Fitting a nanobody to a DUF4325 domain

A binder for this site on a DUF4325 domain-containing protein from Enterobacterales has a mixed surface to satisfy. Two helices offer nonpolar side chains flanked by charged ones, while a neighboring strand and loop expose backbone groups that can take hydrogen bonds. Covering the first without stranding the polar groups is the chemical problem. Every structure and binding outcome here comes from a prediction model, not from measurement.

The target sequence is: MSNVNIKLPRGDLASRRLAIPRRYQIEEAINGSNTVFLDLSEVESISESYADELFGVLTVKYGHEAVLQKVKISGAPKSVVKNIAIVIQRRKNEMLKKSVSVGSSFSYLATC

The starting nanobody is: EVQLVESGGGLVQAGGSLRLSCVASGITIENAIMAWYRQPPGNERDWVATIIYSLTAYADSVKGRFTVSRDNAKNTLYLQMNSLEPEDTATYYCWDRTRQIWGQGTLVTVSS

Computed backbone of the complex, before any changes:
């Protein structure tokens, strides 16, 4: 297991489209059983759409515990931390509702 | 000056409980991404739990037995450890992931 270091761009992160390549970088590291150090020290703000693409989609794919374990966020301003927590919490709750409603008898059980 | 000081470690028999505290000074933990890690003797630090606002996540090895929480008025992070096992023996560290600051650690020894 090794560490992967990714630094997000300076300023206001607003475009979901621009988050996609960063999300793929993180996915590759997670799939390789690496810890990702994600440096947000130059980020001033993050939109809901960028945060959801980067962290929300990861939460759907891997679960919130794997994301919080393997993606180590540093340097983020408090407003950015709050927005990240909001999108992860939202996606976690959506997955919990779906799991309870469907009963988890389909493909998810087969992949365990 | 920013400091994280852990306490509450000690010797406990298997099946017992301990509550660890991490008192922060110079920072406000309410807005921070805080975590607990542990380092078993002769091994690397392993992730135990993370808390970000109301969102919590746990390592599989401790889920259901450990609970992370914080008291914002006391600026203190807690780790409640129940049903302790000998493999929980480690030095436990609190971590401010946002500012990348470690505490000094508190030793927990679980005897059979």
């Amino acid at each position: 297991m090794s560490n992967v270091n990714i630094k997000l761009p300076r300023g206001d992160l607003a475009s979901r489209r621009l988050a996609i390549p960063r999300r793929y970088q993180i996915e590759e590291a997670i799939n390789g059983s690496n810890t990702v150090f994600l440096d947000l020290s130059e980020v001033e703000s993050i939109s809901e759409s960028y945060a959801d693409e980067l962290f929300g989609v990861l939460t759907v794919k891997y679960g919130h515990e794997a994301v919080l374990q393997k993606v180590k966020i540093s340097g983020a301003p408090k407003s950015v931390v709050k927005n990240i927590a909001i999108v992860i919490q939202r996606r976690k709750n959506e997955m919990l509702k779906k799991s309870v409603s469907v009963g988890s008898s389909f493909s998810y059980l087969a992949t365990c | 000056e920013v400091q994280l000081v852990e306490s509450g470690g000690g010797l406990v028999q298997a099946g017992g409980s301990l509550r660890l505290s991490c008192v922060a000074s110079g920072i406000t933990i309410e807005n921070a991404i805080m975590a607990w890690y542990r380092q078993p003797p002769g091994n690397e630090r392993d992730w135990v739990a993370t808390i970000i606002y109301s969102l919590t996540a746990y390592a599989d090895s401790v889920k259901g037995r450990f609970t992370v929480s914080r008291d914002n008025a006391k600026n203190t992070l807690y780790l409640q450890m129940n049903s302790l096992e000998p493999e929980d023996t480690a030095t436990y560290y609190c971590w401010d992931r946002t500012r990348q600051i470690w505490g000094q650690g508190t030793l927990v020894t679980v005897s059979s």

Residues are numbered sequentially along each chain, with no antibody numbering scheme. At the start, the binder's CDR2 loop lies across the target's L68, V81, A85 and I88, CDR1 reaches K78, and CDR3 meets the strand from V71 to S74. Each design edits the running best and is compared with it.

The first design combines Y58H in CDR2 with T98N in CDR3, and it ranks better. Position 58 only grazes the target's E65 either way. T98 made little contact, whereas N98 rests against the target's S74 and G75 and hydrogen-bonds to the backbone of G75 and A76. The binder's S54 also gains a hydrogen bond to Q89. The new bonds may help, but the edits arrive together and neither can take the credit. Both are carried forward.

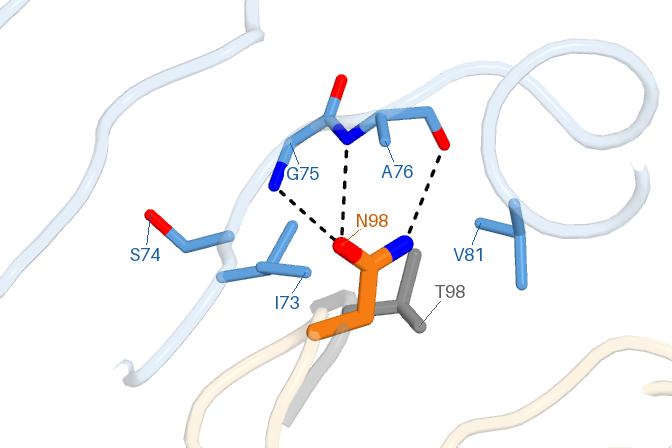
T98N beside target S74, G75 and A76, with the old side chain gray, the new one orange and target residues blue. Dashes in these pictures mark polar contacts in a single prediction; the text counts only contacts that most of the models share.

S54E, in CDR2, leaves the ranking about the same. The serine's hydrogen bond to the target's Q89 is lost and glutamate makes only faint contact, which suggests that this bond contributes little. S54 stays.

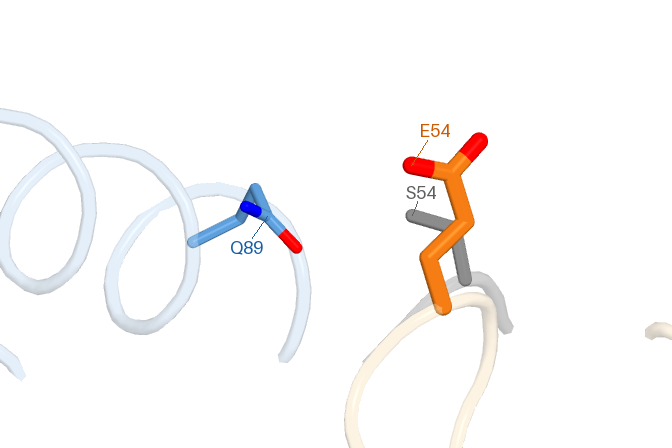
S54E beside target Q89.

Y53L with L55P, both in CDR2, is predicted to impair binding severely. Y53 lay on the target's V81, K82 and A85, and L55 on A85, I88 and Q89, but the variant cannot be placed reliably. Proline restricts the backbone and may distort the loop, though the lost aromatic ring could also matter.

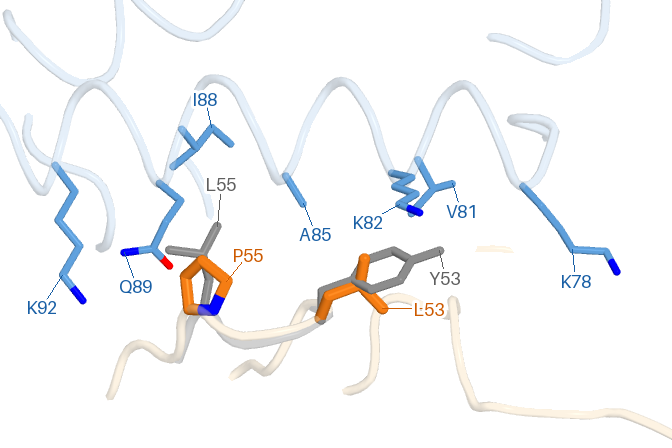
Y53L and L55P laid onto the earlier pose, near target V81, K82, A85, I88 and Q89.

Y53G paired with R97W in CDR3 ranks far worse, again without a trustworthy pose. Glycine removes the side chain covering the target's helix. Tryptophan replaces an arginine that lay along K72 and hydrogen-bonded to the backbone of L68 and V71. Either edit could be responsible.

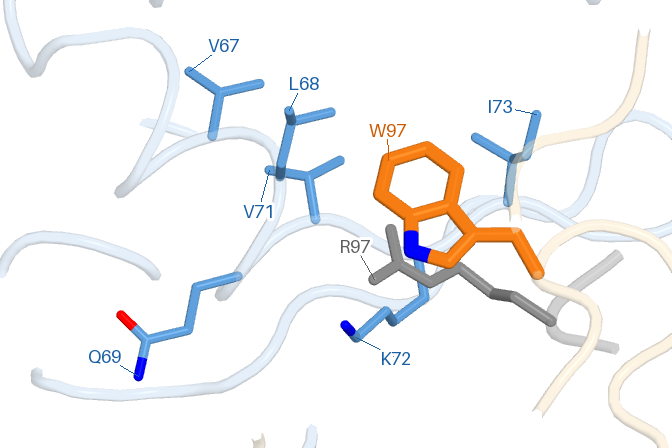
R97W near target L68, V71 and K72.

Y53N with H58M is computed to be strongly unfavorable. Asparagine hardly reaches the target's A85 and leaves V81 and K82, and the binder's N31 loses K78. Methionine, like histidine, only brushes E65. Lost helix coverage is the likelier explanation, although the pair does not isolate it.

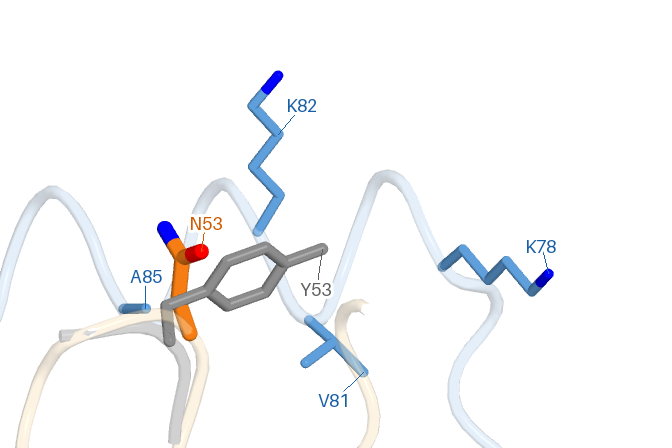
Y53N near target V81, K82 and A85.

L55R alone is predicted to weaken binding greatly. Leucine touched the target's A85, I88 and Q89, and with arginine no dependable complex emerges. A long, positive side chain is plausibly a poor match for a largely nonpolar patch with the target's R91 and K92 nearby.

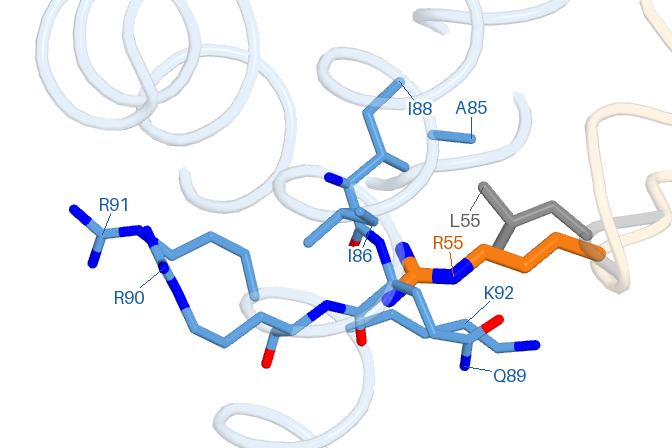
L55R laid onto the earlier pose, near target A85, I88, Q89, R91 and K92.

N98Y ranks far worse. Asparagine sat close against the target's loop at G75 and A76, while the tyrosine variant has no credible pose to inspect. The ring may be too bulky for such a close approach of backbones.

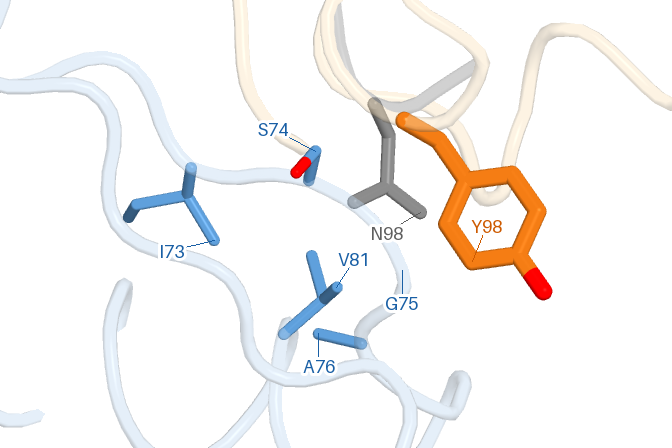
N98Y near target S74, G75 and A76.

N31D in CDR1 together with L55V is predicted to improve binding. Aspartate keeps the asparagine's contact with the target's K78 and adds a salt bridge to it. Valine gives up A85 but stays on I88 and Q89. Charge pairing is an appealing explanation, yet the smaller hydrophobe may contribute too. Both edits join the running best.

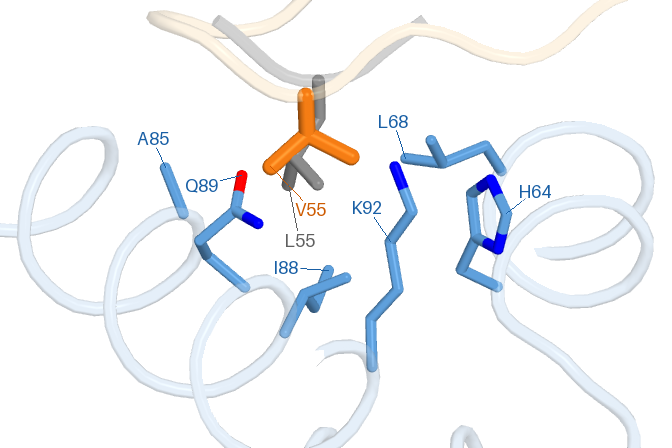
L55V near target A85, I88 and Q89.

I52L with Y53H, both in CDR2, ranks worse. Leucine keeps the target's L68 and A85 but loses V81, while histidine touches the same residues as tyrosine. Isoleucine's branching may fit the space between the helices better, though histidine's greater polarity could share the blame.

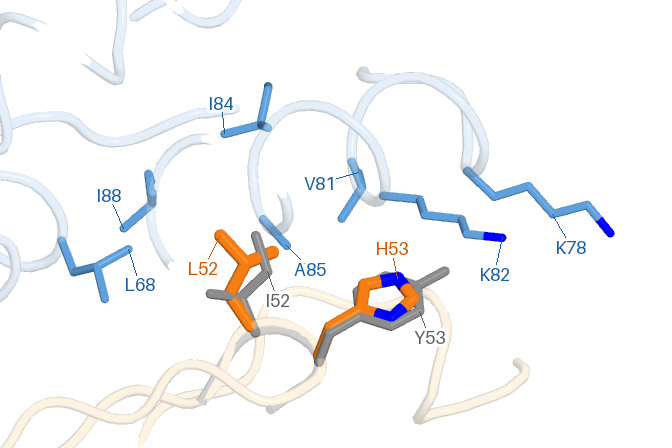
I52L and Y53H near target L68, V81, K82 and A85.

R97Q is predicted to bind far more tightly. Glutamine still lies along the target's K72, but it hydrogen-bonds to the backbone of I73 in place of L68 and V71. It also removes a positive charge beside that lysine. The gain belongs to this single edit, probably through less repulsion and a well-placed amide. Q97 is carried forward.

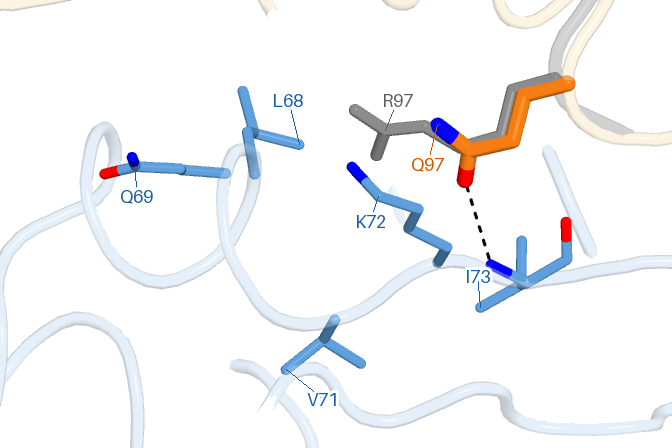
R97Q near target L68, V71, K72 and I73.

Y53I with N98L ranks about level. Isoleucine covers the same target residues as tyrosine. Leucine loses the side-chain hydrogen bonds to the target's loop but keeps the backbone-to-backbone bond with G75 and reaches I73 and V81. Nonpolar contact may make up for the lost bonds, or the edits may offset each other. Neither is kept.

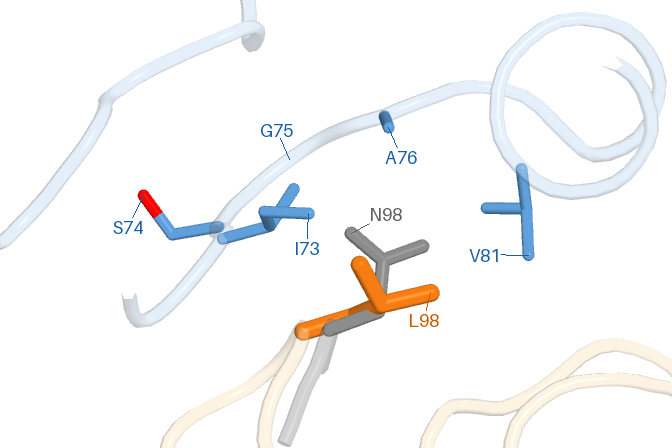
N98L near target I73, S74, G75 and V81.

Y53Q leaves predicted binding essentially unchanged. Glutamine loses the target's V81 but still spans K82 and A85, so an aromatic ring appears dispensable here. Its extra length may distinguish it from the asparagine tried earlier. Y53 stays.

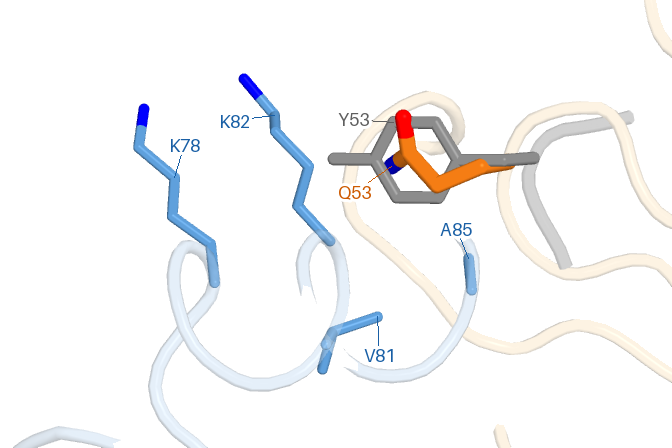
Y53Q near target V81, K82 and A85.

Y53L with A57M, both in CDR2, is computed to be very unfavorable. Leucine keeps the target's K82 and A85, much as glutamine did. Methionine reaches H64, L68 and I88 where alanine sat on E65 and L68, and the binder's I52 loses both L68 and V81. Extra bulk at 57 may pry the loop away, but leucine at 53 now appears in two poorly ranked pairs and cannot be cleared.

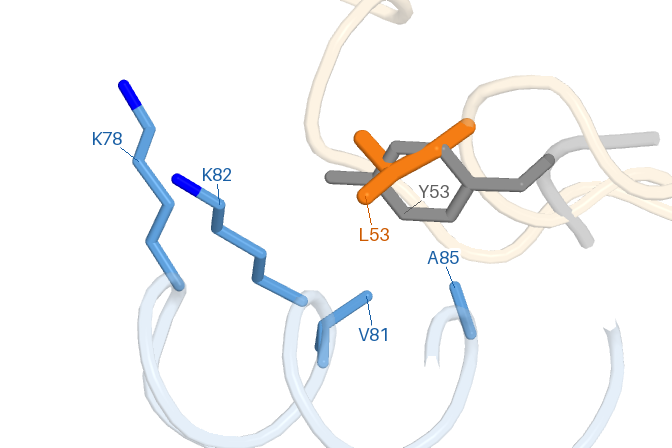
Y53L near target V81, K82 and A85.

I52A with A57L is predicted to impair binding sharply. Alanine at 52 gives up the target's L68 and V81 and scarcely meets A85. Leucine at 57 reaches L68, I88 and K92, and the binder shifts, making new framework contacts while V55 leaves I88. Moving bulk from one position to the other apparently does not preserve the fit.

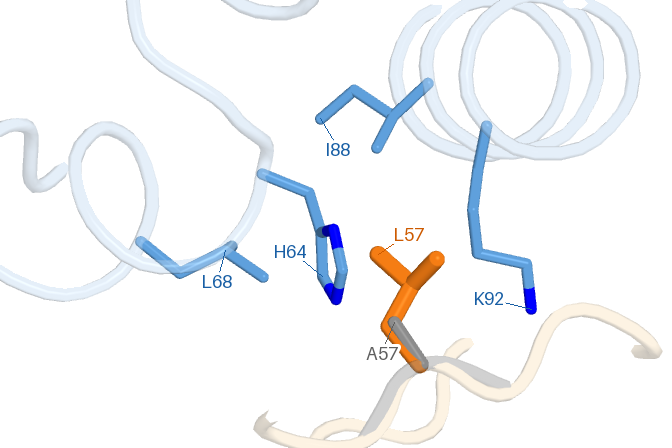
A57L near target L68, I88 and K92, with the old binder laid onto the new pose.

Q97H ranks worse. Histidine keeps both the contact with the target's K72 and the hydrogen bond to the backbone of I73, so the local contacts do not explain the drop. Elsewhere, the binder's V55 leaves I88 and N98 leaves S74, hinting that the rigid ring seats the binder differently. Q97 stays.

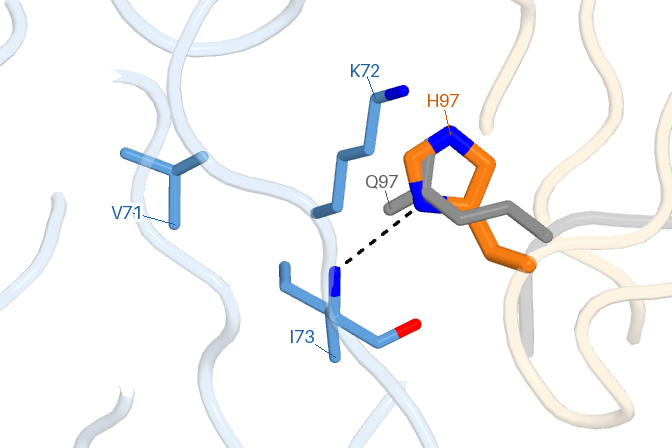
Q97H near target V71, K72 and I73.

N98T, which restores the starting residue, is computed to be roughly neutral. Threonine keeps the backbone-to-backbone bond with the target's G75 but loses the asparagine's other contacts, and the salt bridge from the binder's D31 to K78 also disappears. In this background those interactions seem dispensable, a reason for caution about crediting them with the earlier gains. N98 stays.

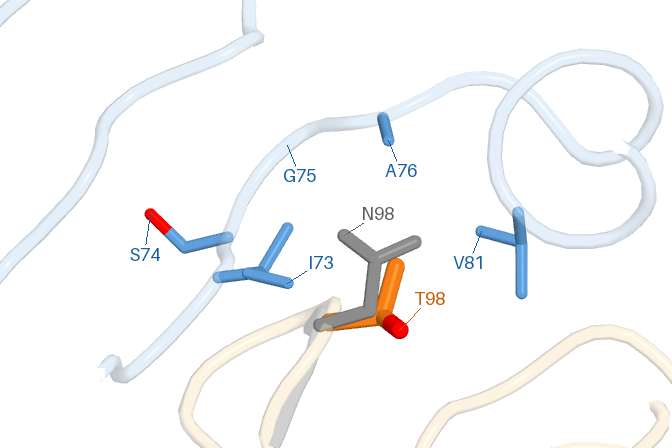
N98T near target S74, G75 and A76.

The overall best is the design that introduced R97Q, carrying N31D, L55V, Y58H, R97Q and T98N. It ranks far better than the start, and its interface is predicted with confidence.

Its sequence is: EVQLVESGGGLVQAGGSLRLSCVASGITIEDAIMAWYRQPPGNERDWVATIIYSVTAHADSVKGRFTVSRDNAKNTLYLQMNSLEPEDTATYYCWDQNRQIWGQGTLVTVSS

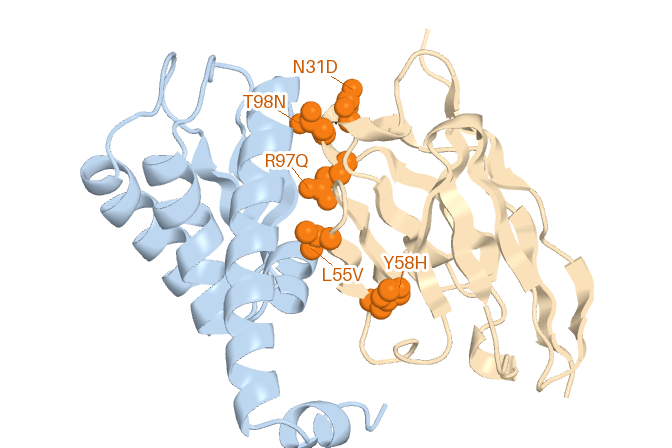
The final complex, with the target pale blue, the binder pale orange and side chains that differ from the start as orange spheres.

The predictions favor a binder that covers the helices with closely fitted side chains and meets the strand with a neutral polar one. The clearest preference is glutamine at binder position 97, beside the target's K72 and I73, over arginine or histidine. On the helices they favor isoleucine at 52 against L68, V81 and A85, a modest hydrophobe such as valine at 55 against I88, and alanine at 57, although much of this evidence comes from paired edits. Position 53 accepts tyrosine, glutamine and probably isoleucine along K82 and A85. Position 98 accepts asparagine, threonine and probably leucine, each keeping the backbone bond to G75. Aspartate at 31 suits K78, though its separate benefit is unproven. The predictions argue against arginine at 55 and tyrosine at 98 and, less directly, against proline at 55, bulk at 57, alanine at 52, and glycine, asparagine or leucine at 53.